# Antibody mutations against a DUF3024 domain-containing protein

Target, a DUF3024 domain-containing protein from Paenibacillaceae: MSYFVLDQFTKKEVRSLPLDAFTKRRIEKIMEAYIESKVPENIRIQIRMNYKIRGNNVTLIEERPAFRSDHWVQHDIAQFRLEDTKWKVYWRDSKNKWHFVDDIIPSDDFEKQLEIVDNDNRGLFWG

Starting antibody Fv, numbered sequentially along each chain: VH: QITLKESGPTLVKPTQTLTLTCTFSGFSLNDYGVQASWIRQPPGKALEWLASINYFDKKNYNPSLKSRLTVTKDTSKNQVVLTMTNMDPVDTATYYCARLFKGYLDYWGQGTLVTVSS VL: DIQMTQSPSSLSTSVGDRVTITCRASQDIFKNLAWYQQKPGKAPKLLIYDASKLQSGVASRFSGSGSGTDFTFTISSLQPEDVATYFCQQNRNFPRTFGQGTKLEIK

The two are predicted to dock like this:
């Protein structure tokens, strides 16, 4: 009973488990530095970058001022998911569905995955 | 309706600099994920990608032509400009601008034939 | 640079026939390949993206397949309006490179 219940609970929780505290803090520092450097000074009033962490998912977000409003509209650029000890990169289609980018090889090196998204050789994330 | 239109000279002399403008309608060059690209096609030959510029102003150039190419954009006019120096008769081609969105060239201009001769 | 080699260079066939065009990349491009149609005097038109996905508004007789280095473009039943040059393009790396094209004609 407890072994079977724990096994099922552990499998579900591992797939959606939050990042451990040290990993989360490291990711936060990486993302904060990336966001600070990403937007060229000449367009910062038009475009802002942000991120969020939900469980083991890190989402890179672009924000723009809404027309004739004081709030900002968000667009999800990319999502990094820690799956089977490796970071997989996802992109979001026009119907708000996430898709794994199968030509970006999963890696335990988060900075490598972020650099691939930033370089965007295909123009998938930034055009 | 999304449209792209190339404009500029149709006849250029050798050694002169070519300047082409692409004017976009139906979307903004500042829209998320938008990239403008320049492609040329010599008569009877394959298409050759020249340059691109994305909405963050990141530029990419064909390495074989990089020293001769400059791409810029003017977001206020919704225009992208290609400059190609030291033109030669082998550069005679139809020049296209196109939109790259999410990795694909989904809209193309009609193209403009540029002839390089004395 | 990734070279794209297309075969055949030209093809003449009859209305209703199945048409097959191939494209080979000089290195692994996964499924990062598009197929375009260019009618005489016109700009290219995107037909297939990600090797096999049909662009919106494109007829279902057009299809694509393949991954890695070998790719195939198929017209299941040739129509008169399909007279054009067809070419592939890799979107894996810079510079973007195109196949030399296949000129398709009707007998």
């Amino acid at each position: 009973m407890s072994y079977f219940v724990l096994d099922q609970f552990t499998k579900k929780e591992v797939r959606s488990l939050p990042l451990d505290a040290f990993t989360k803090r490291r990711i936060e520092k990486i993302m904060e530095a990336y966001i600070e450097s990403k937007v060229p000074e000449n367009i910062r009033i038009q475009i802002r970058m942000n991120y969020k962490i939900r469980g083991n998912n890190v989402t890179l977000i672009e924000e723009r001022p809404a027309f004739r409003s004081d709030h900002w509209v968000q667009h999800d650029i990319a999502q990094f998911r820690l799956e089977d000890t490796k970071w997989k990169v996802y992109w979001r289609d026009s119907k708000n569905k996430w898709h794994f980018v199968d030509d970006i090889i999963p890696s335990d090196d988060f900075e490598k995955q972020l650099e691939i998204v930033d370089n965007d050789n295909r123009g998938l994330f930034w055009g | 309706q999304i449209t792209l239109k190339e404009s500029g000279p149709t006849l250029v002399k050798p050694t002169q600099t070519l300047t082409l403008t692409c004017t976009f309608s139906g979307f903004s060059l500042n829209d998320y994920g938008v990239q403008a690209s320049w492609i040329r096609q010599p008569p009877g030959k394959a298409l050759e990608w020249l340059a691109s510029i994305n909405y963050f102003d990141k530029k990419n150039y064909n390495p074989s032509l990089k020293s001769r190419l400059t791409v810029t954009k003017d977001t206020s006019k919704n225009q992208v400009v290609l400059t190609m120096t030291n033109m030669d008769p082998v550069d005679t081609a139809t020049y296209y601008c196109a939109r790259l969105f999410k990795g694909y060239l989904d809209y193309w201009g009609q193209g403009t034939l540029v002839t390089v001769s004395s | 640079d990734i070279q794209m080699t297309q075969s055949p260079s030209s093809l003449s066939t009859s209305v209703g026939d199945r048409v097959t065009i191939t494209c080979r990349a000089s290195q692994d491009i996964f499924k990062n390949l598009a197929w375009y149609q260019q009618k005489p005097g016109k700009a290219p038109k995107l037909l297939i993206y990600d090797a096999s996905k049909l662009q919106s508004g494109v007829a279902s007789r057009f299809s694509g397949s393949g991954s890695g280095t070998d790719f195939t473009f198929t017209i299941s039943s040739l129509q008169p309006e399909d007279v054009a040059t067809y070419f592939c393009q890799q979107n894996r790396n810079f510079p973007r490179t195109f196949g030399q094209g296949t000129k398709l004609e009707i007998k």

All structures and binding effects here are computed predictions, so experiments might show something different.

## VH Lys102 to Leu, VL Asn32 to Asp, VL Asn93 to His

Is this mutant worth pursuing for binding?

Result: No, it is predicted to bind far worse than the starting design, which remains the reference until a mutant improves on it. No reliable complex emerges. The mutations may cost hydrogen bonds to target Leu124, Asp103 and Asn121, but their effects cannot be separated.

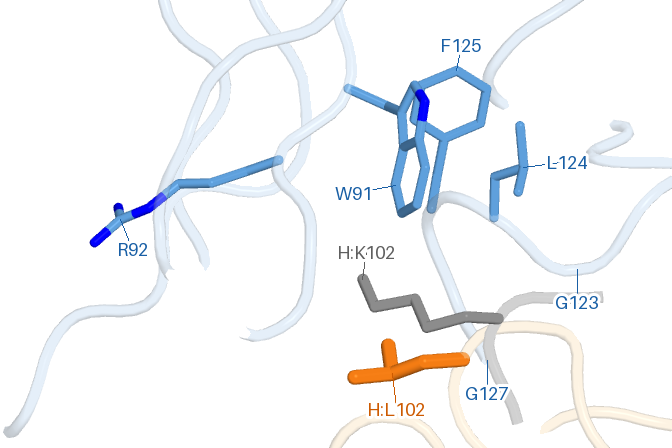
VH Lys102 to Leu near target Trp91 and Leu124, with the old side chain gray, the new one orange and target residues blue. Only one of the repeated predictions is pictured each time, with dashes for its possible hydrogen bonds; the discussion ignores those that don't recur across predictions.

## VL Asn32 to Gln, VL Arg96 to Gln

Is this pair beneficial, detrimental or neutral?

Result: Detrimental, in the prediction. VL Asn32 hydrogen-bonds to target Asp103, and VL Arg96 to the backbone of target Asn121. The glutamines only graze the target, suggesting that polarity without suitable reach is insufficient.

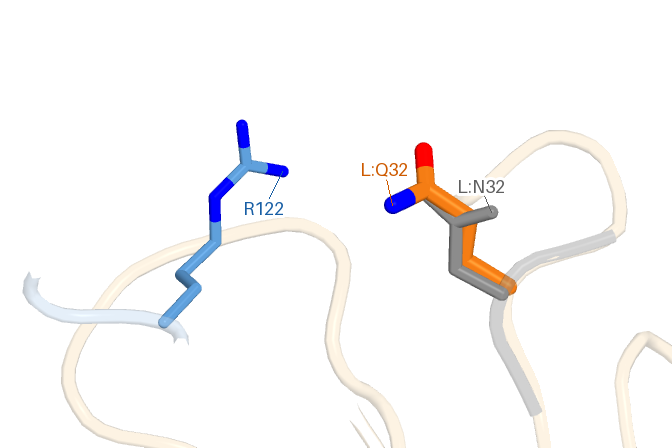
VL Asn32 to Gln beside target Arg122, with the old binder overlaid on the new pose.

## VH Asp31 to Pro, VH Leu100 to Phe

What happens to binding in this mutant?

Result: Predicted binding falls sharply, and the antibody's placement becomes uncertain. VH Leu100 rests against target Gly127, where phenylalanine may be too bulky. VH Asp31 hardly contacts the target, though proline could distort CDR-H1.

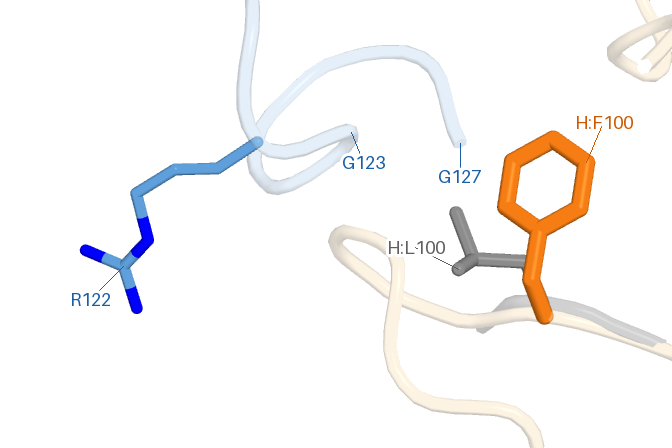
VH Leu100 to Phe near target Gly127, with the mutant overlaid on the reference pose.

## VH Tyr55 to Trp

What is the expected affinity change?

Result: A decrease. This CDR-H2 tyrosine lies against target Ile47, Glu62 and Trp126 and hydrogen-bonds to Glu62. Tryptophan keeps target Trp126 and reaches Arg64 but loses Ile47 and Glu62, so a polar partner for Glu62 may matter more than ring size.

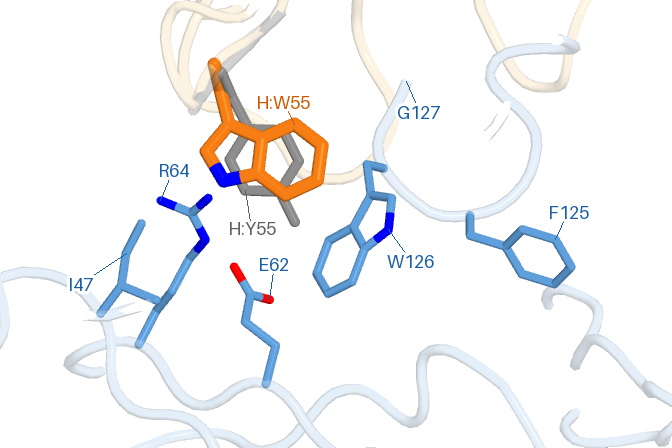
VH Tyr55 to Trp among target Ile47, Glu62, Arg64 and Trp126.

## VH Asn30 to Tyr, VL Arg96 to Asn

Is this pair worth pursuing?

Result: No, modelled binding is much weaker, with no dependable structure to inspect. The original side chains hydrogen-bond to target Gln46 and Asn121, respectively. Bulkier tyrosine and shorter asparagine may fail to preserve those bonds.

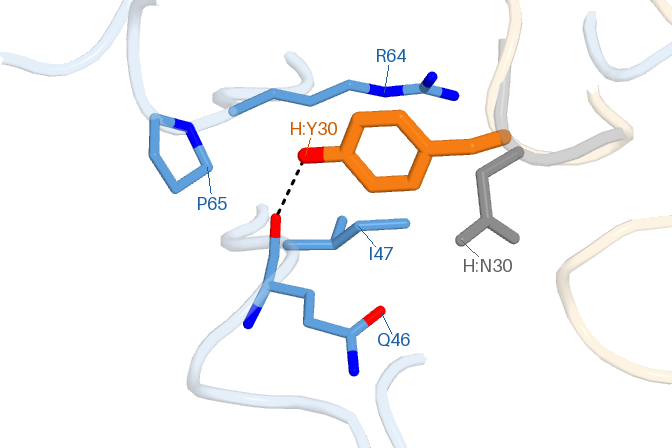
VH Asn30 to Tyr near target Gln46 and Arg64.

## VH Gly103 to Asn, VL Asn91 to Glu

Which label fits: beneficial, detrimental or neutral?

Result: Strongly detrimental to predicted binding, leaving the pose unresolved. In the reference, these CDR3 residues hydrogen-bond to the target backbone at Gly123 and Arg122, respectively. Larger side chains may prevent that close approach.

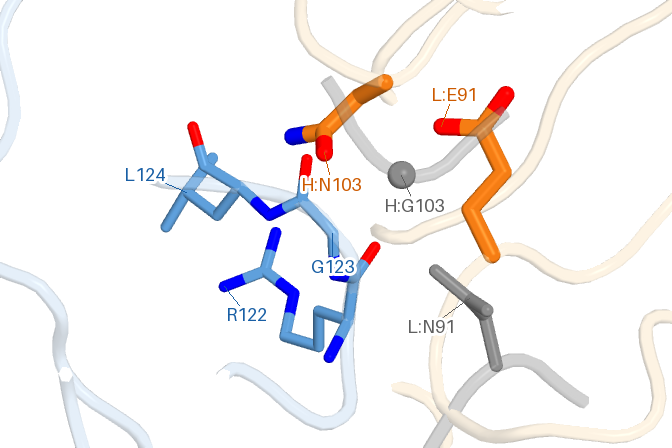
VH Gly103 to Asn and VL Asn91 to Glu beside target Arg122 and Gly123.

## VL Asn91 to Asp

What happens to binding with this mutation?

Result: It is expected to go down. Aspartate forms a salt bridge with target Arg122 but, unlike asparagine, cannot donate a hydrogen bond to its backbone. The backbone bond appears more valuable.

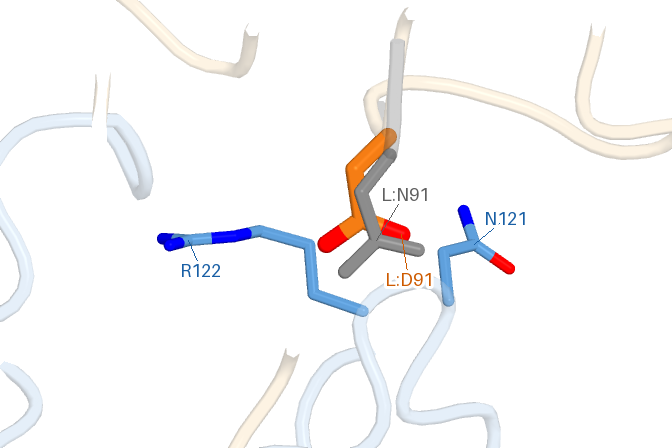
VL Asn91 to Asp beside target Asn121 and Arg122.

## VH Leu100 to Ser, VL Asn32 to Glu

What affinity change is expected?

Result: A large decrease, without a trustworthy pose. Serine may be too small to pack against target Gly127, while glutamate may repel target Asp103. Either could account for the loss.

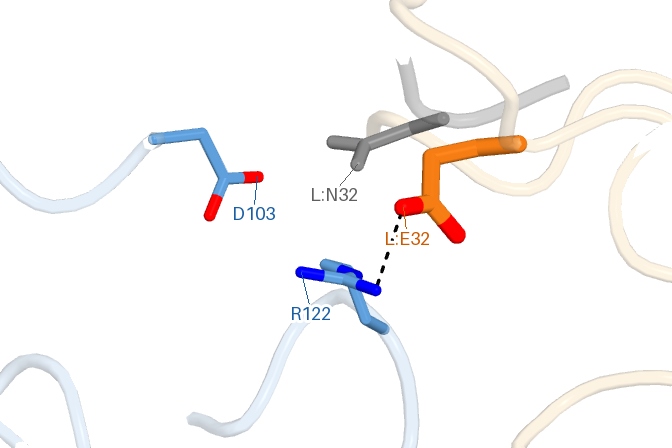
VL Asn32 to Glu near target Asp103 and Arg122.

## VL Phe30 to Arg, VL Arg96 to Glu

Is this mutant worth taking further?

Result: No, it is predicted to bind worse. VL Arg30 exchanges packing against target Asp103 for a salt bridge with Asp102. VL Glu96 loses hold of target Asn121 and Arg122, which may outweigh the new charge pair.

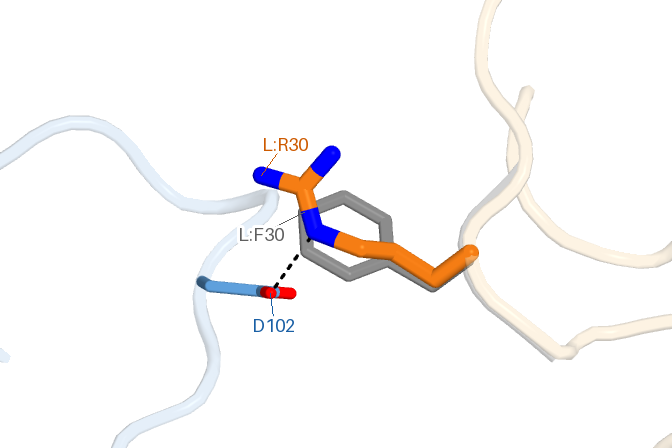
VL Phe30 to Arg beside target Asp102, with the old binder overlaid on the new pose.

## VH Gly103 to Glu, VL Phe30 to Ile

Are these mutations beneficial, detrimental or neutral?

Result: Detrimental, as modelled. VL Ile30 still meets target Asp103, and VH Glu103 gains a salt bridge with target Arg122. However, glycine's backbone bond to target Gly123 disappears, as do the links from VL Asn32 and Asp50 to target Asp103 and Arg122. The added side chain may disturb the local fit.

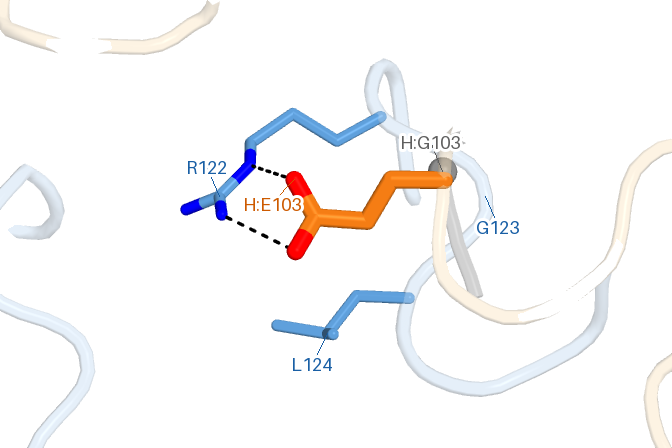
VH Gly103 to Glu beside target Arg122, Gly123 and Leu124.

## VH Asn60 to Arg, VL Asn32 to Tyr

What happens to binding with this pair?

Result: It is predicted to go up, and this mutant becomes the reference. VH Arg60 hydrogen-bonds to the backbone of target Asn119, whereas asparagine makes no lasting contact. In CDR-L1, Tyr32 lies against target Asp103 and Arg122 and hydrogen-bonds to Asp102 and Arg122. Longer reach may help at either position, despite the loss of VL Asp50's salt bridge.

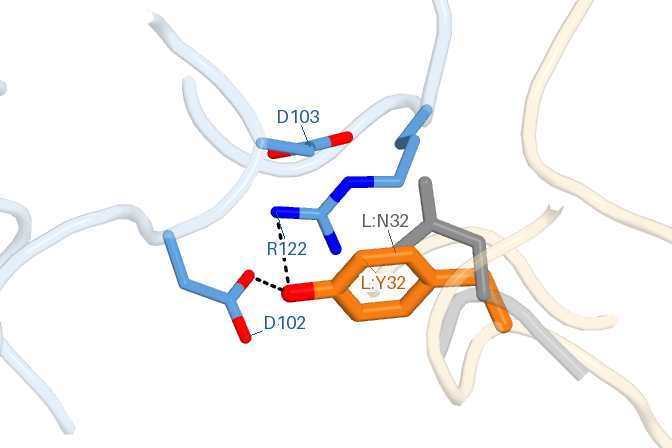
VL Asn32 to Tyr among target Asp102, Asp103 and Arg122.

## VH Gln35 to Arg, VH Leu100 to Met, VH Lys102 to Arg

What is the expected affinity change?

Result: An increase, so all three mutations join the reference. VH Arg35 keeps the backbone bond to Gly127, the last residue of the modelled target, whose carboxylate may favor a positive partner. VH Lys102 only brushes the target in the previous reference, whereas arginine packs against target Trp91 and bonds to the Arg92 backbone. VH Met100 makes no persistent contact. No single mutation can be credited.

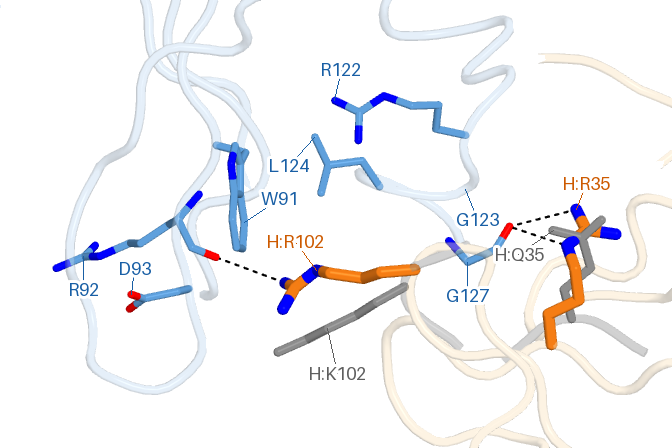
VH Lys102 to Arg and VH Gln35 to Arg near target Trp91, Arg92 and Gly127.

## VH Tyr55 to Arg

Is this mutation worth pursuing?

Result: Yes, predicted binding improves, making this the reference. Arginine preserves tyrosine's packing, forms a salt bridge with target Glu62 and hydrogen-bonds to the backbones of target Phe125 and Trp126. These gains apparently outweigh repulsion from nearby target Arg64.

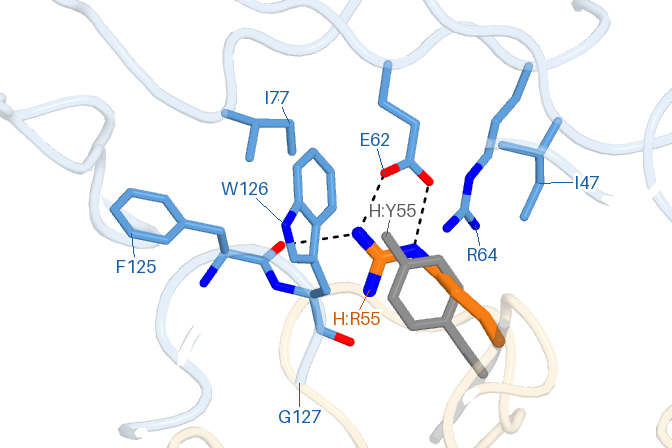
VH Tyr55 to Arg among target Glu62, Arg64, Phe125 and Trp126.

## VH Arg102 to Met, VL Tyr32 to Phe, VL Asn91 to Thr

Is this combination beneficial, detrimental or neutral?

Result: About neutral in the prediction, so the reference stands. Hydrogen bonds vanish at each position, but VH Met102 still packs against target Trp91 and Leu124, and VL Phe32 against target Asp103 and Arg122. Packing may be their main job, though the contacts do not fully explain this tolerance.

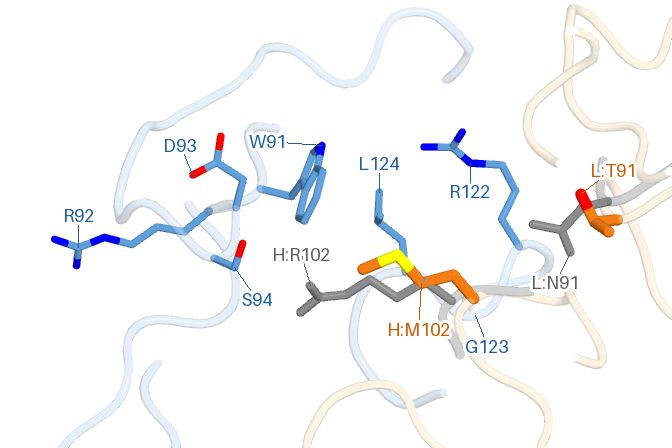
VH Arg102 to Met and VL Asn91 to Thr near target Trp91, Arg122 and Leu124.

## VH Val34 to Ile, VH Arg55 to Tyr

What happens to binding in this mutant?

Result: It is expected to go down, and the reference stands. Tyrosine gives up the salt bridge with target Glu62 and the bonds to target Phe125 and Trp126. Given the earlier single mutation, this reversal probably explains the decline, although VH Ile34, which makes no stable target contact, may contribute.

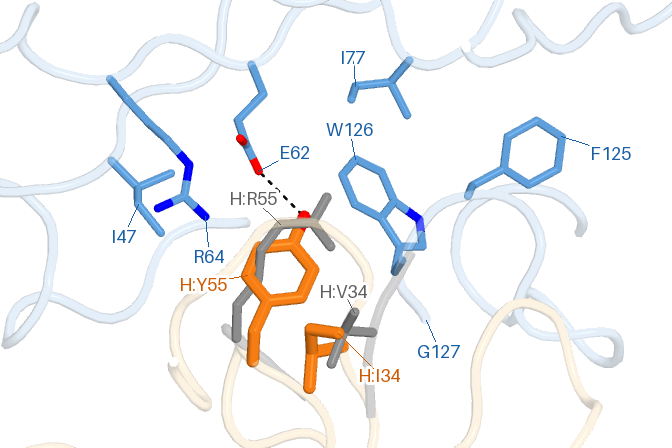
VH Arg55 to Tyr and VH Val34 to Ile near target Glu62, Phe125 and Trp126.

## What the predictions favor

The best design carries VH Gln35 to Arg, Tyr55 to Arg, Asn60 to Arg, Leu100 to Met and Lys102 to Arg, plus VL Asn32 to Tyr. Its interface is confidently modelled, and it is predicted to bind far better than the start.

Final sequence: VH: QITLKESGPTLVKPTQTLTLTCTFSGFSLNDYGVRASWIRQPPGKALEWLASINRFDKKRYNPSLKSRLTVTKDTSKNQVVLTMTNMDPVDTATYYCARMFRGYLDYWGQGTLVTVSS VL: DIQMTQSPSSLSTSVGDRVTITCRASQDIFKYLAWYQQKPGKAPKLLIYDASKLQSGVASRFSGSGSGTDFTFTISSLQPEDVATYFCQQNRNFPRTFGQGTKLEIK

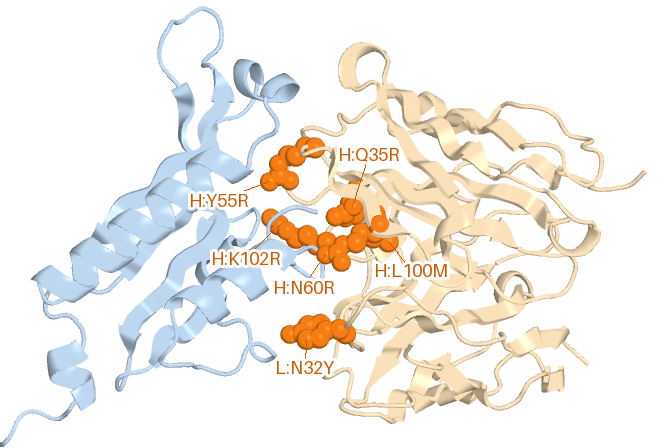
The final complex, with the target pale blue, the binder pale orange and mutated side chains as orange spheres.

The predictions favor a binder that grips the target's tail, Asn119 to Gly127, largely through its backbone. The clearest preference is arginine at VH 55, which also pairs with target Glu62. Arginines at VH 35 and 60, a long side chain at VH 102 and an aromatic ring at VL 32 also appear suitable, though they are tested only in combinations.

The predictions also favor keeping VH Gly103 and VL Arg96, whose replacements occur only in poorer mutants with other changes. VH Asn30 supplies hydrogen bonds, while VH Tyr32, VH Phe56 and VL Phe94 provide aromatic packing but are never varied.

Tryptophan at VH 55 and aspartate at VL 91 are disfavored. More broadly, every mutant adding an acidic residue near target Arg122 fares worse, even when a salt bridge forms, so new charge pairs seem a poor trade for existing backbone hydrogen bonds.